Antibody Fv substitutions against a RelE/ParE family toxin

Target, a bacterial type II toxin-antitoxin system RelE/ParE family toxin: MPFTLHYHPAVRVEDLPLIDRKIKDRIRKAIEERLQTAPQDYGVPLRKSLKGYWKLRVGDYRVVFKIVESEVWILGIRHRKSVYMEIGAGM

Starting Fv: VH: QVQLVQSGAEVKKPGASVKVSCKAFGYTFTDNTIHWVRQAPGQGLEWVGWIKPSSGATRYAQKFQGRVTMTRDTSISTAYMELSRLRSDDTAVYYCARLENGDFSILKMYWGQGTMVTVSS VL: DIQMTQSPSSVSASVGDRVTIACQASQSVDSYLNWYQQRPGKAPQLLIYKASSLESGVPSRFSGSGSGTDFTLTINSLQPEDFATYYCQQLYDLPITFGGGTKLEIK

Modelled complex:
């Protein structure tokens, strides 16, 4: 059964503006193809202070998300070099 | 208490530049994006842009692209906005504001006290 | 850009009155709309976030409603301290934009 995707509004106003259109399309497609169907199969669970959160790797970017029942909440989309610095800011 | 404290009023001539500071207290400075919004006397609110304190990344409103530079110094929890080639219609109160991201779908904006910038010949 | 149209631009009212302020977006902003109160010479203060949620410390006589493009701020039983300018703000997309403001004056 497919999961319902939701995006935190900060993704639109803080994360996506920093990403060029072609890369955004790749990330969106990966989210829809992988997280809408099998988020726990494609995602990697995060640990410690980020326990309960997951990440999906798409090229040089990481998609941070959370699974609640049949819903997937996209909480951040950030470059792999900046993901640790910005996950705390986005939470 | 959580607050943003801005630098004092400025009087400038056309063609000059101004740099306004915004110091954060009571929260982790790198947790929230800092926005800049201005308000001309008797007018509404106009978004200038934002800076991510964690990375230094910025986005500016199209109107200000090429004239505004936003920076920060994380060691003193301070954001800066510099506006160059000032004109009389840049006369406004300039606010910094932090955008607080809450659970799932919550965004709240909390403002500094404002800095009056007057541009006159 | 998402245009925010706020009406009325001003209203005169008496203490104890009920006032309704409207805000319309040029395209859907879902529920990502905040309301602010601004007193003369002061910074905007958050009243309502996510269209209808009351900020901590804000009196219950303030309420917000709406989603999509049409939003309303209602102030029940006006108090002397409520005479100020009110702004709506969308946080759905960049650039962040504001309504033109509604100045609430004592009659």
């Amino acid at each position: 059964m497919p999961f319902t995707l939701h995006y935190h509004p900060a993704v639109r106003v803080e994360d996506l503006p920093l990403i060029d259109r072609k890369i955004k399309d790749r990330i969106r497609k990966a989210i829809e193809e992988r997280l809408q169907t099998a988020p726990q199969d494609y995602g990697v669970p995060l640990r410690k202070s980020l326990k309960g959160y997951w990440k999906l790797r798409v090229g040089d970017y990481r998609v941070v998300f959370k699974i609640v029942e049949s819903e997937v909440w996209i909480l951040g989309i950030r470059h792999r070099k900046s993901v640790y610095m910005e996950i705390g800011a986005g939470m | 208490q959580v607050q943003l404290v801005q630098s004092g009023a400025e009087v400038k001539k056309p063609g000059a530049s101004v740099k306004v500071s915004c110091k954060a207290f009571g929260y982790t400075f790198t947790d929230n994006t800092i926005h800049w919004v201005r308000q001309a006397p008797g007018q509404g609110l106009e978004w200038v842009g934002w800076i991510k304190p964690s990375s230094g990344a910025t986005r500016y409103a199209q109107k200000f692209q090429g004239r505004v530079t936003m920076t920060r110094d994380t060691s003193i929890s301070t954001a800066y906005m510099e506006l160059s080639r000032l004109r009389s219609d840049d006369t406004a109160v300039y606010y910094c504001a932090r955008l607080e991201n809450g659970d799932f779908s919550i965004l709240k904006m909390y403002w500094g006290q404002g800095t009056m910038v007057t541009v006159s010949s | 850009d998402i245009q925010m149209t706020q009406s009325p631009s001003s209203v005169s009212a008496s203490v104890g009155d009920r006032v309704t302020i409207a805000c319309q977006a040029s395209q859907s902003v879902d529920s990502y709309l905040n309301w602010y109160q601004q007193r003369p010479g002061k910074a905007p203060q958050l009243l309502i976030y996510k269209a209808s949620s009351l900020e901590s410390g804000v009196p219950s006589r303030f309420s917000g409603s709406g989603s999509g493009t049409d939003f309303t701020l209602t102030i029940n039983s006006l108090q002397p301290e409520d005479f100020a300018t009110y702004y709506c703000q969308q946080l759905y997309d960049l650039p962040i934009t504001f309504g033109g403001g509604t100045k609430l004056e004592i009659k």

Antibody residues carry HC (heavy chain) or LC (light chain) and are numbered sequentially along each chain; unprefixed residues are the target's. Every structure and outcome here comes from prediction, with nothing measured in an assay.

The site centres on a largely helical stretch from P9 to L18, beside a strand bearing W73 and L75. At the start, HC W50 lies against E14 and L18, LC L94 meets V13 and P17, and CDR-H3 runs past H8.

Round 1. HC D31N + HC L107P is expected to enhance affinity and becomes the working design. In CDR-H1, HC N31 contacts E86 where the aspartate met A89. In CDR-H3, proline keeps only P9 of leucine's partners H8, P9 and A10. Backbone hydrogen bonds to H8 disappear, while HC H35 bonds to E14 and HC G102 to Y53. Proline may reshape the loop, though neither substitution is tested alone.

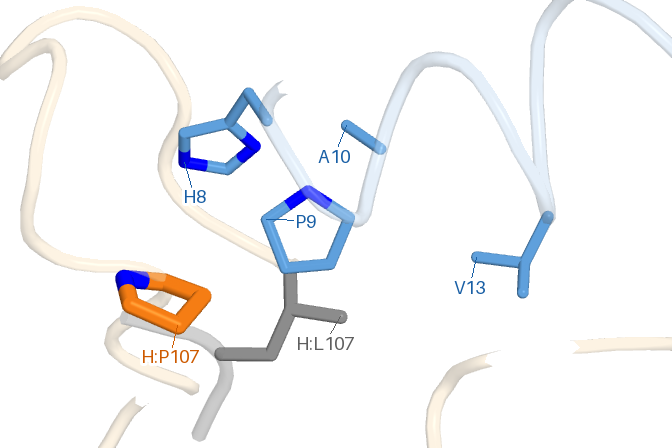
HC L107P, with the old side chain gray, the new one orange, and target H8, P9, A10 and V13 blue. Dashes in these pictures mark polar contacts in a single prediction; some don't hold up in repeat predictions, and the text doesn't count them.

Round 2. With HC W50L + HC G102A, the modelled interaction gets much weaker, and the pair is dropped. The variant cannot be placed reliably, so its contacts are unknown. Leucine lacks the broad ring and hydrogen-bond donor that the CDR-H2 tryptophan offers E14, L18 and the V13 backbone, a plausible cause.

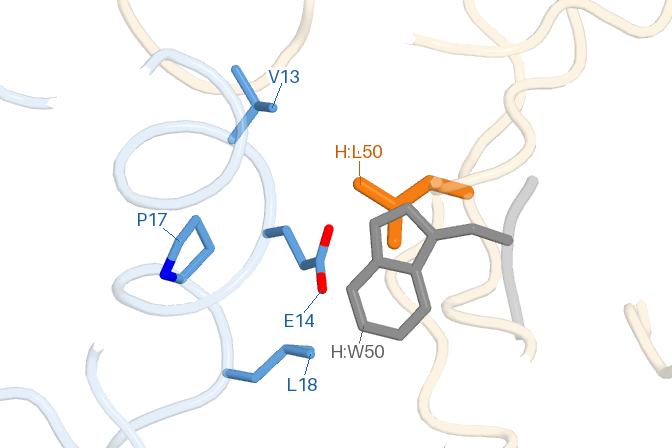
HC W50L beside V13, E14, P17 and L18.

Round 3. LC L94Y is expected to reduce affinity sharply and is rejected. The CDR-L3 leucine nestles against V13 and P17, whereas tyrosine yields no dependable binding arrangement. Its larger, polar-tipped ring probably does not fit this nonpolar patch.

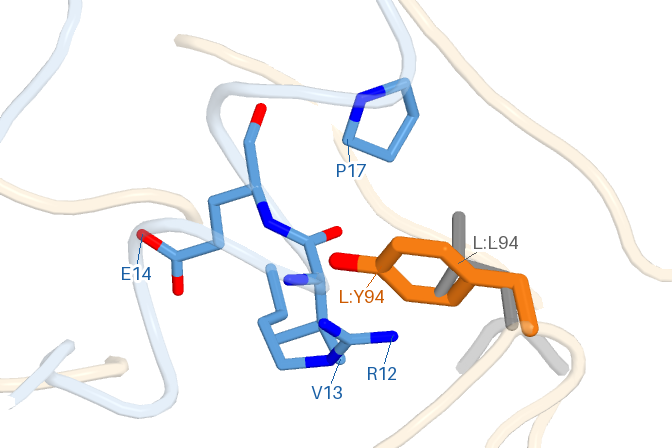
LC L94Y, laid onto the earlier design's pose, with R12, V13, E14 and P17.

Round 4. HC T33V + HC I106Y leaves predicted affinity about the same and is not kept. Valine still touches E14 but lacks threonine's hydrogen-bonding hydroxyl. HC Y106 rests on P9, where isoleucine only grazed H8. The antibody shifts, gaining backbone bonds to H8 and losing further bonds to E14, changes that may cancel.

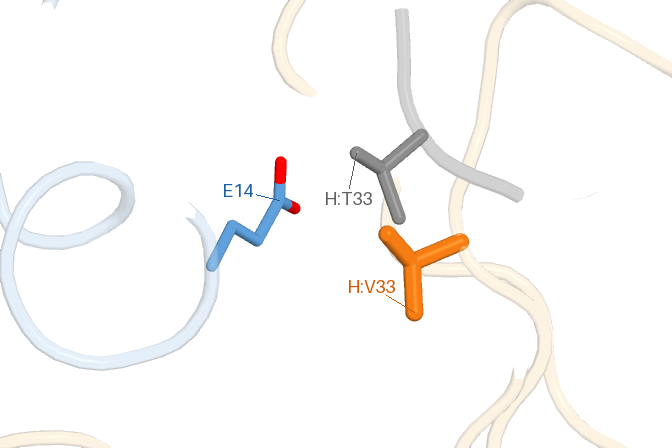
HC T33V beside E14.

Round 5. The modelled interaction gets weaker with HC R59K + HC S105G, so the working design stands. Lysine preserves the CDR-H2 bond to the P17 backbone but leans on P17 instead of L18. HC position 105 makes only glancing contact either way. Losses elsewhere, including the HC G102 bond to Y53 and HC F104 contact with L75, may reflect a looser CDR-H3.

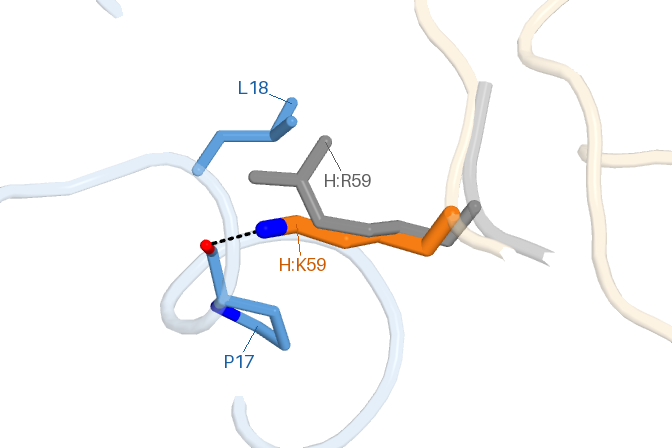
HC R59K with P17 and L18.

Round 6. HC A57L + HC L99Y is expected to reduce affinity greatly and is discarded. Despite its size, HC L57 engages L18 less than alanine does. HC Y99 retains A10 and E14, but the surrounding network changes: HC H35 loses its bond to E14, and HC K52 trades a bond to the E14 backbone for a salt bridge. Crowding by either larger residue could be responsible.

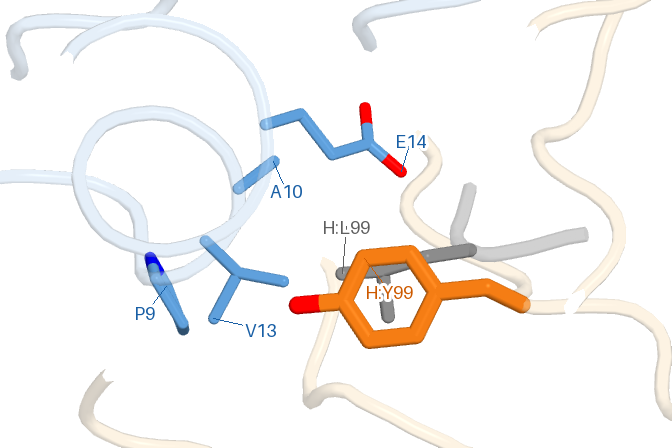
HC L99Y among P9, A10, V13 and E14.

Round 7. HC N101R makes the modelled interaction stronger and joins the working design. The CDR-H3 asparagine only skims the target. Arginine lies against A10, forms salt bridges with E14 and D15, and hydrogen-bonds to the L75 backbone. These gains appear to outweigh the nearby positive charge of R78.

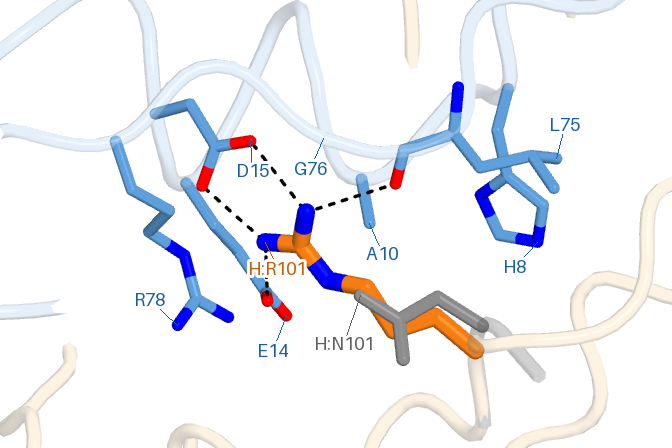
HC N101R with A10, E14, D15, L75 and R78.

Round 8. Predicted affinity hardly moves with HC S54D + LC Y32F, which is set aside. Aspartate gives up the CDR-H2 serine's hydrogen bond to E86. In CDR-L1, phenylalanine keeps P9 and R12 but cannot bond to the Y7 backbone. A new backbone bond from HC R101 to H8 may partly compensate.

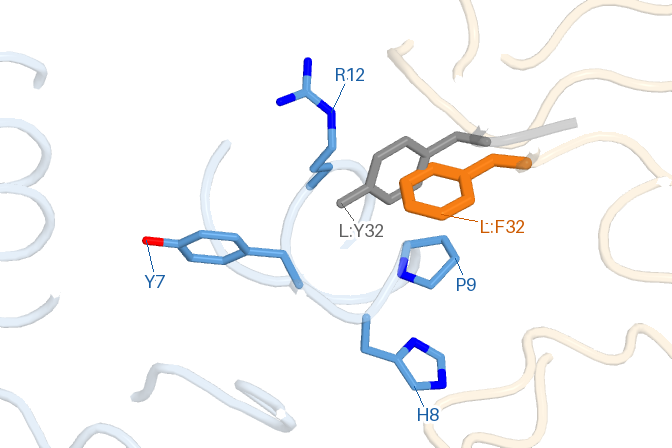
LC Y32F beside Y7, H8, P9 and R12.

Round 9. HC T33S + HC E100F is expected to reduce affinity and is dropped. Serine keeps the hydrogen bond to E14 but loses threonine's packing there. HC F100 reaches G90, where glutamate only brushed H8. That gain seemingly fails to offset the losses, which extend to contacts with A10, R12 and V13.

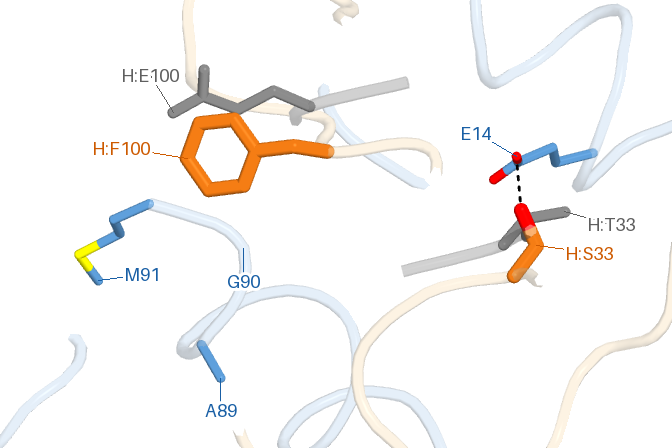
HC T33S + HC E100F with E14, A89, G90 and M91.

Round 10. After HC R101V + HC P107S, the modelled interaction gets far weaker, and neither is kept. No trustworthy placement emerges. Valine cannot reproduce arginine's salt bridges to E14 and D15, and serine removes the rigid ring that sat on P9; either could matter.

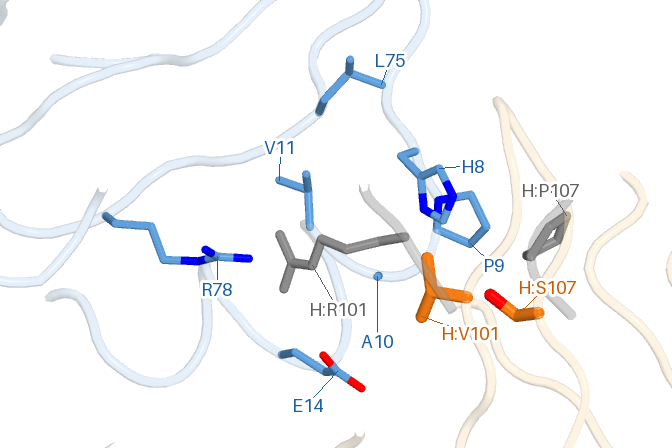
HC R101V + HC P107S near P9, A10, E14, L75 and R78.

Round 11. HC R101K is expected to reduce affinity, so arginine stays. Lysine holds A10 and the E14 salt bridge but misses D15 and the L75 backbone, while remaining near R78. Positive charge alone seems insufficient, since arginine's branched guanidinium can serve several partners at once.

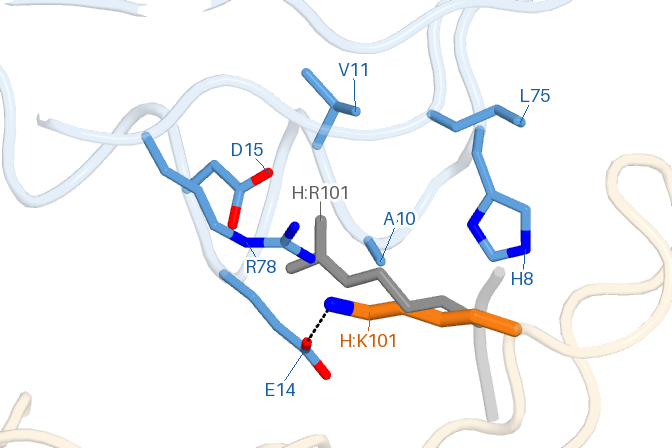
HC R101K with A10, E14, D15, L75 and R78.

Round 12. HC T33H + HC G102F strengthens the modelled interaction, and both are carried forward. Histidine, like threonine, touches and hydrogen-bonds to E14. Phenylalanine keeps glycine's backbone bond to Y53 and adds a ring against L75 and I87. Covering these hydrophobic residues is a plausible benefit, but the two contributions cannot be separated.

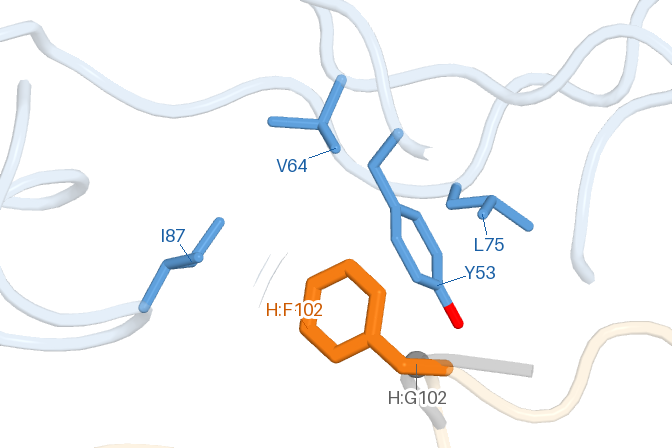
HC G102F among Y53, V64, L75 and I87.

Round 13. HC K108S leaves expected affinity essentially unchanged and is not adopted. Neither side chain makes lasting contact with the target from this CDR-H3 position.

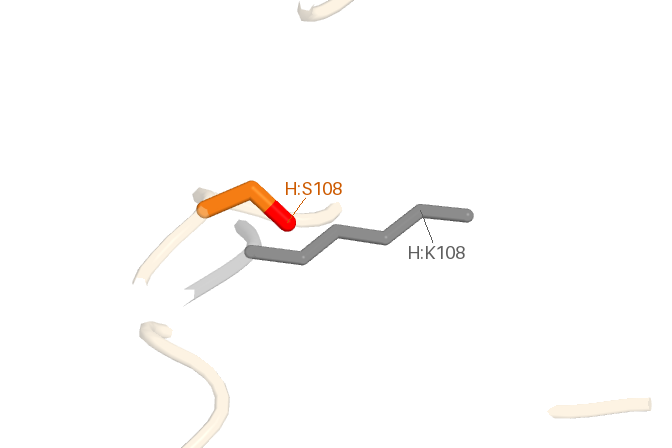
HC K108S, with no target residue near enough to draw.

Round 14. With HC F102Y + HC P107A, the modelled interaction holds about level, and the working design stays. Tyrosine loses the Y53 bond and the packing against L75 and I87, while alanine still meets P9. HC I106 gains a backbone bond to H8. Either that compensates, or the phenylalanine contacts matter less than round 12 suggests.

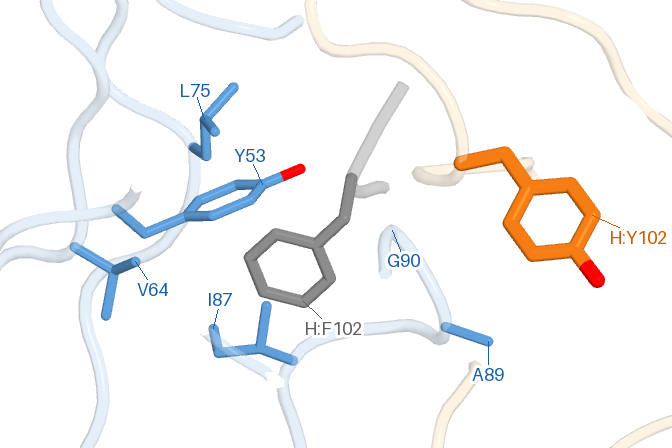
HC F102Y with Y53, L75, I87 and G90.

Round 15. HC W50M + HC L99Y is expected to reduce affinity steeply and is rejected. Methionine keeps E14 but loses P17, L18 and the bond to the V13 backbone. HC Y99 touches A10 as leucine does. Both positions also figure in earlier large declines, always paired, so the cause remains unresolved.

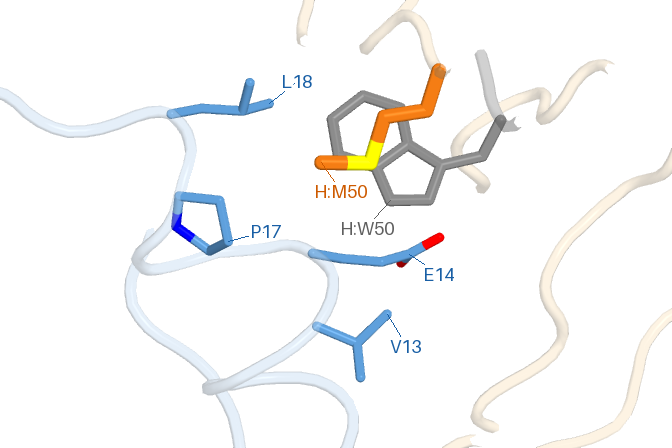
HC W50M beside V13, E14, P17 and L18.

Round 16. HC T30M + LC D93K makes the modelled interaction stronger and enters the working design. The CDR-H1 methionine reaches M85, where threonine scarcely met E86, and HC F102 gains V64. However, LC K93 forfeits aspartate's salt bridge with R12, and HC H33 loses its hydrogen bond to E14. Added nonpolar contact may outweigh these losses; the contacts show no clear benefit from lysine.

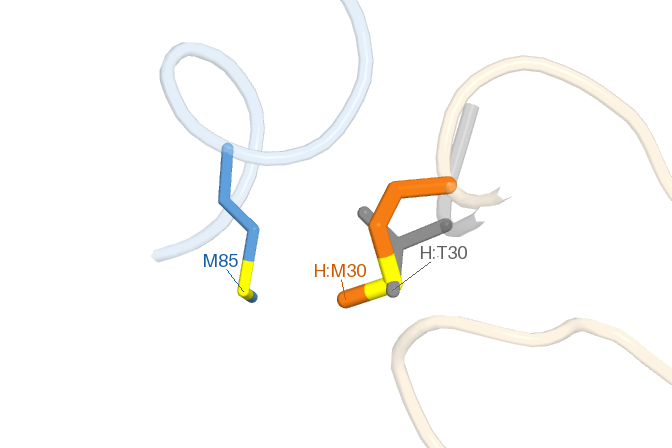
HC T30M beside M85.

Round 17. HC H33T + HC R101G is expected to reduce affinity severely and is discarded. The variant has no reliable pose. Threonine serves at HC position 33 in earlier working designs, so suspicion falls on glycine, which removes arginine's links to E14, D15 and L75 and may loosen the loop.

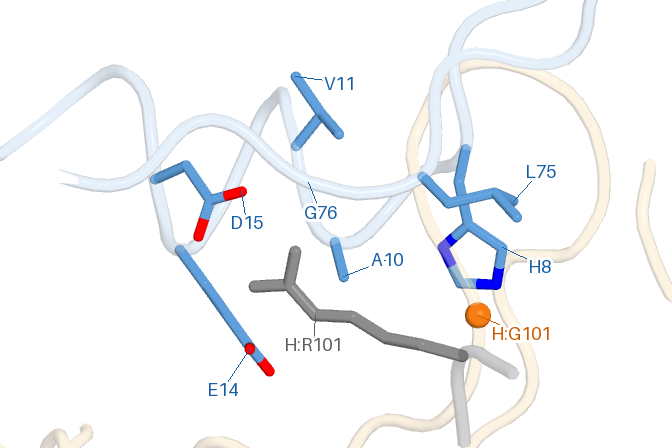
HC R101G, laid onto the earlier design's pose, with A10, E14, D15 and L75.

The best design overall comes from round 16 and carries HC T30M + HC D31N + HC T33H + HC N101R + HC G102F + HC L107P + LC D93K. Its modelled interaction is far stronger than the starting one, and its interface is predicted with confidence.

Final Fv: VH: QVQLVQSGAEVKKPGASVKVSCKAFGYTFMNNHIHWVRQAPGQGLEWVGWIKPSSGATRYAQKFQGRVTMTRDTSISTAYMELSRLRSDDTAVYYCARLERFDFSIPKMYWGQGTMVTVSS VL: DIQMTQSPSSVSASVGDRVTIACQASQSVDSYLNWYQQRPGKAPQLLIYKASSLESGVPSRFSGSGSGTDFTLTINSLQPEDFATYYCQQLYKLPITFGGGTKLEIK

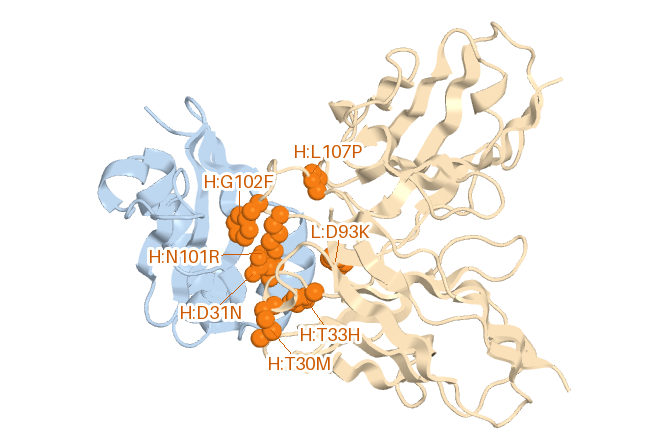
The final complex, with the target pale blue, the binder pale orange and side chains that differ from the start as orange spheres.

Against this target, the predictions most clearly favor arginine at HC position 101, spanning E14, D15 and the L75 backbone, and leucine at LC position 94, against V13 and P17. Single substitutions support both. Paired substitutions suggest keeping the broad ring of HC W50 over E14 and L18 and the aliphatic HC L99 on A10, while HC H33 and HC H35 attend to E14. They also point, less firmly, to nonpolar cover from HC F102 on V64, L75 and I87, HC M30 on M85, and a compact HC P107 on P9.

The predictions disfavor shortening HC R101, even to lysine, and placing tyrosine at LC position 94. Replacing HC W50 with a smaller residue or HC L99 with tyrosine also accompanies a large predicted loss in every pairing tried.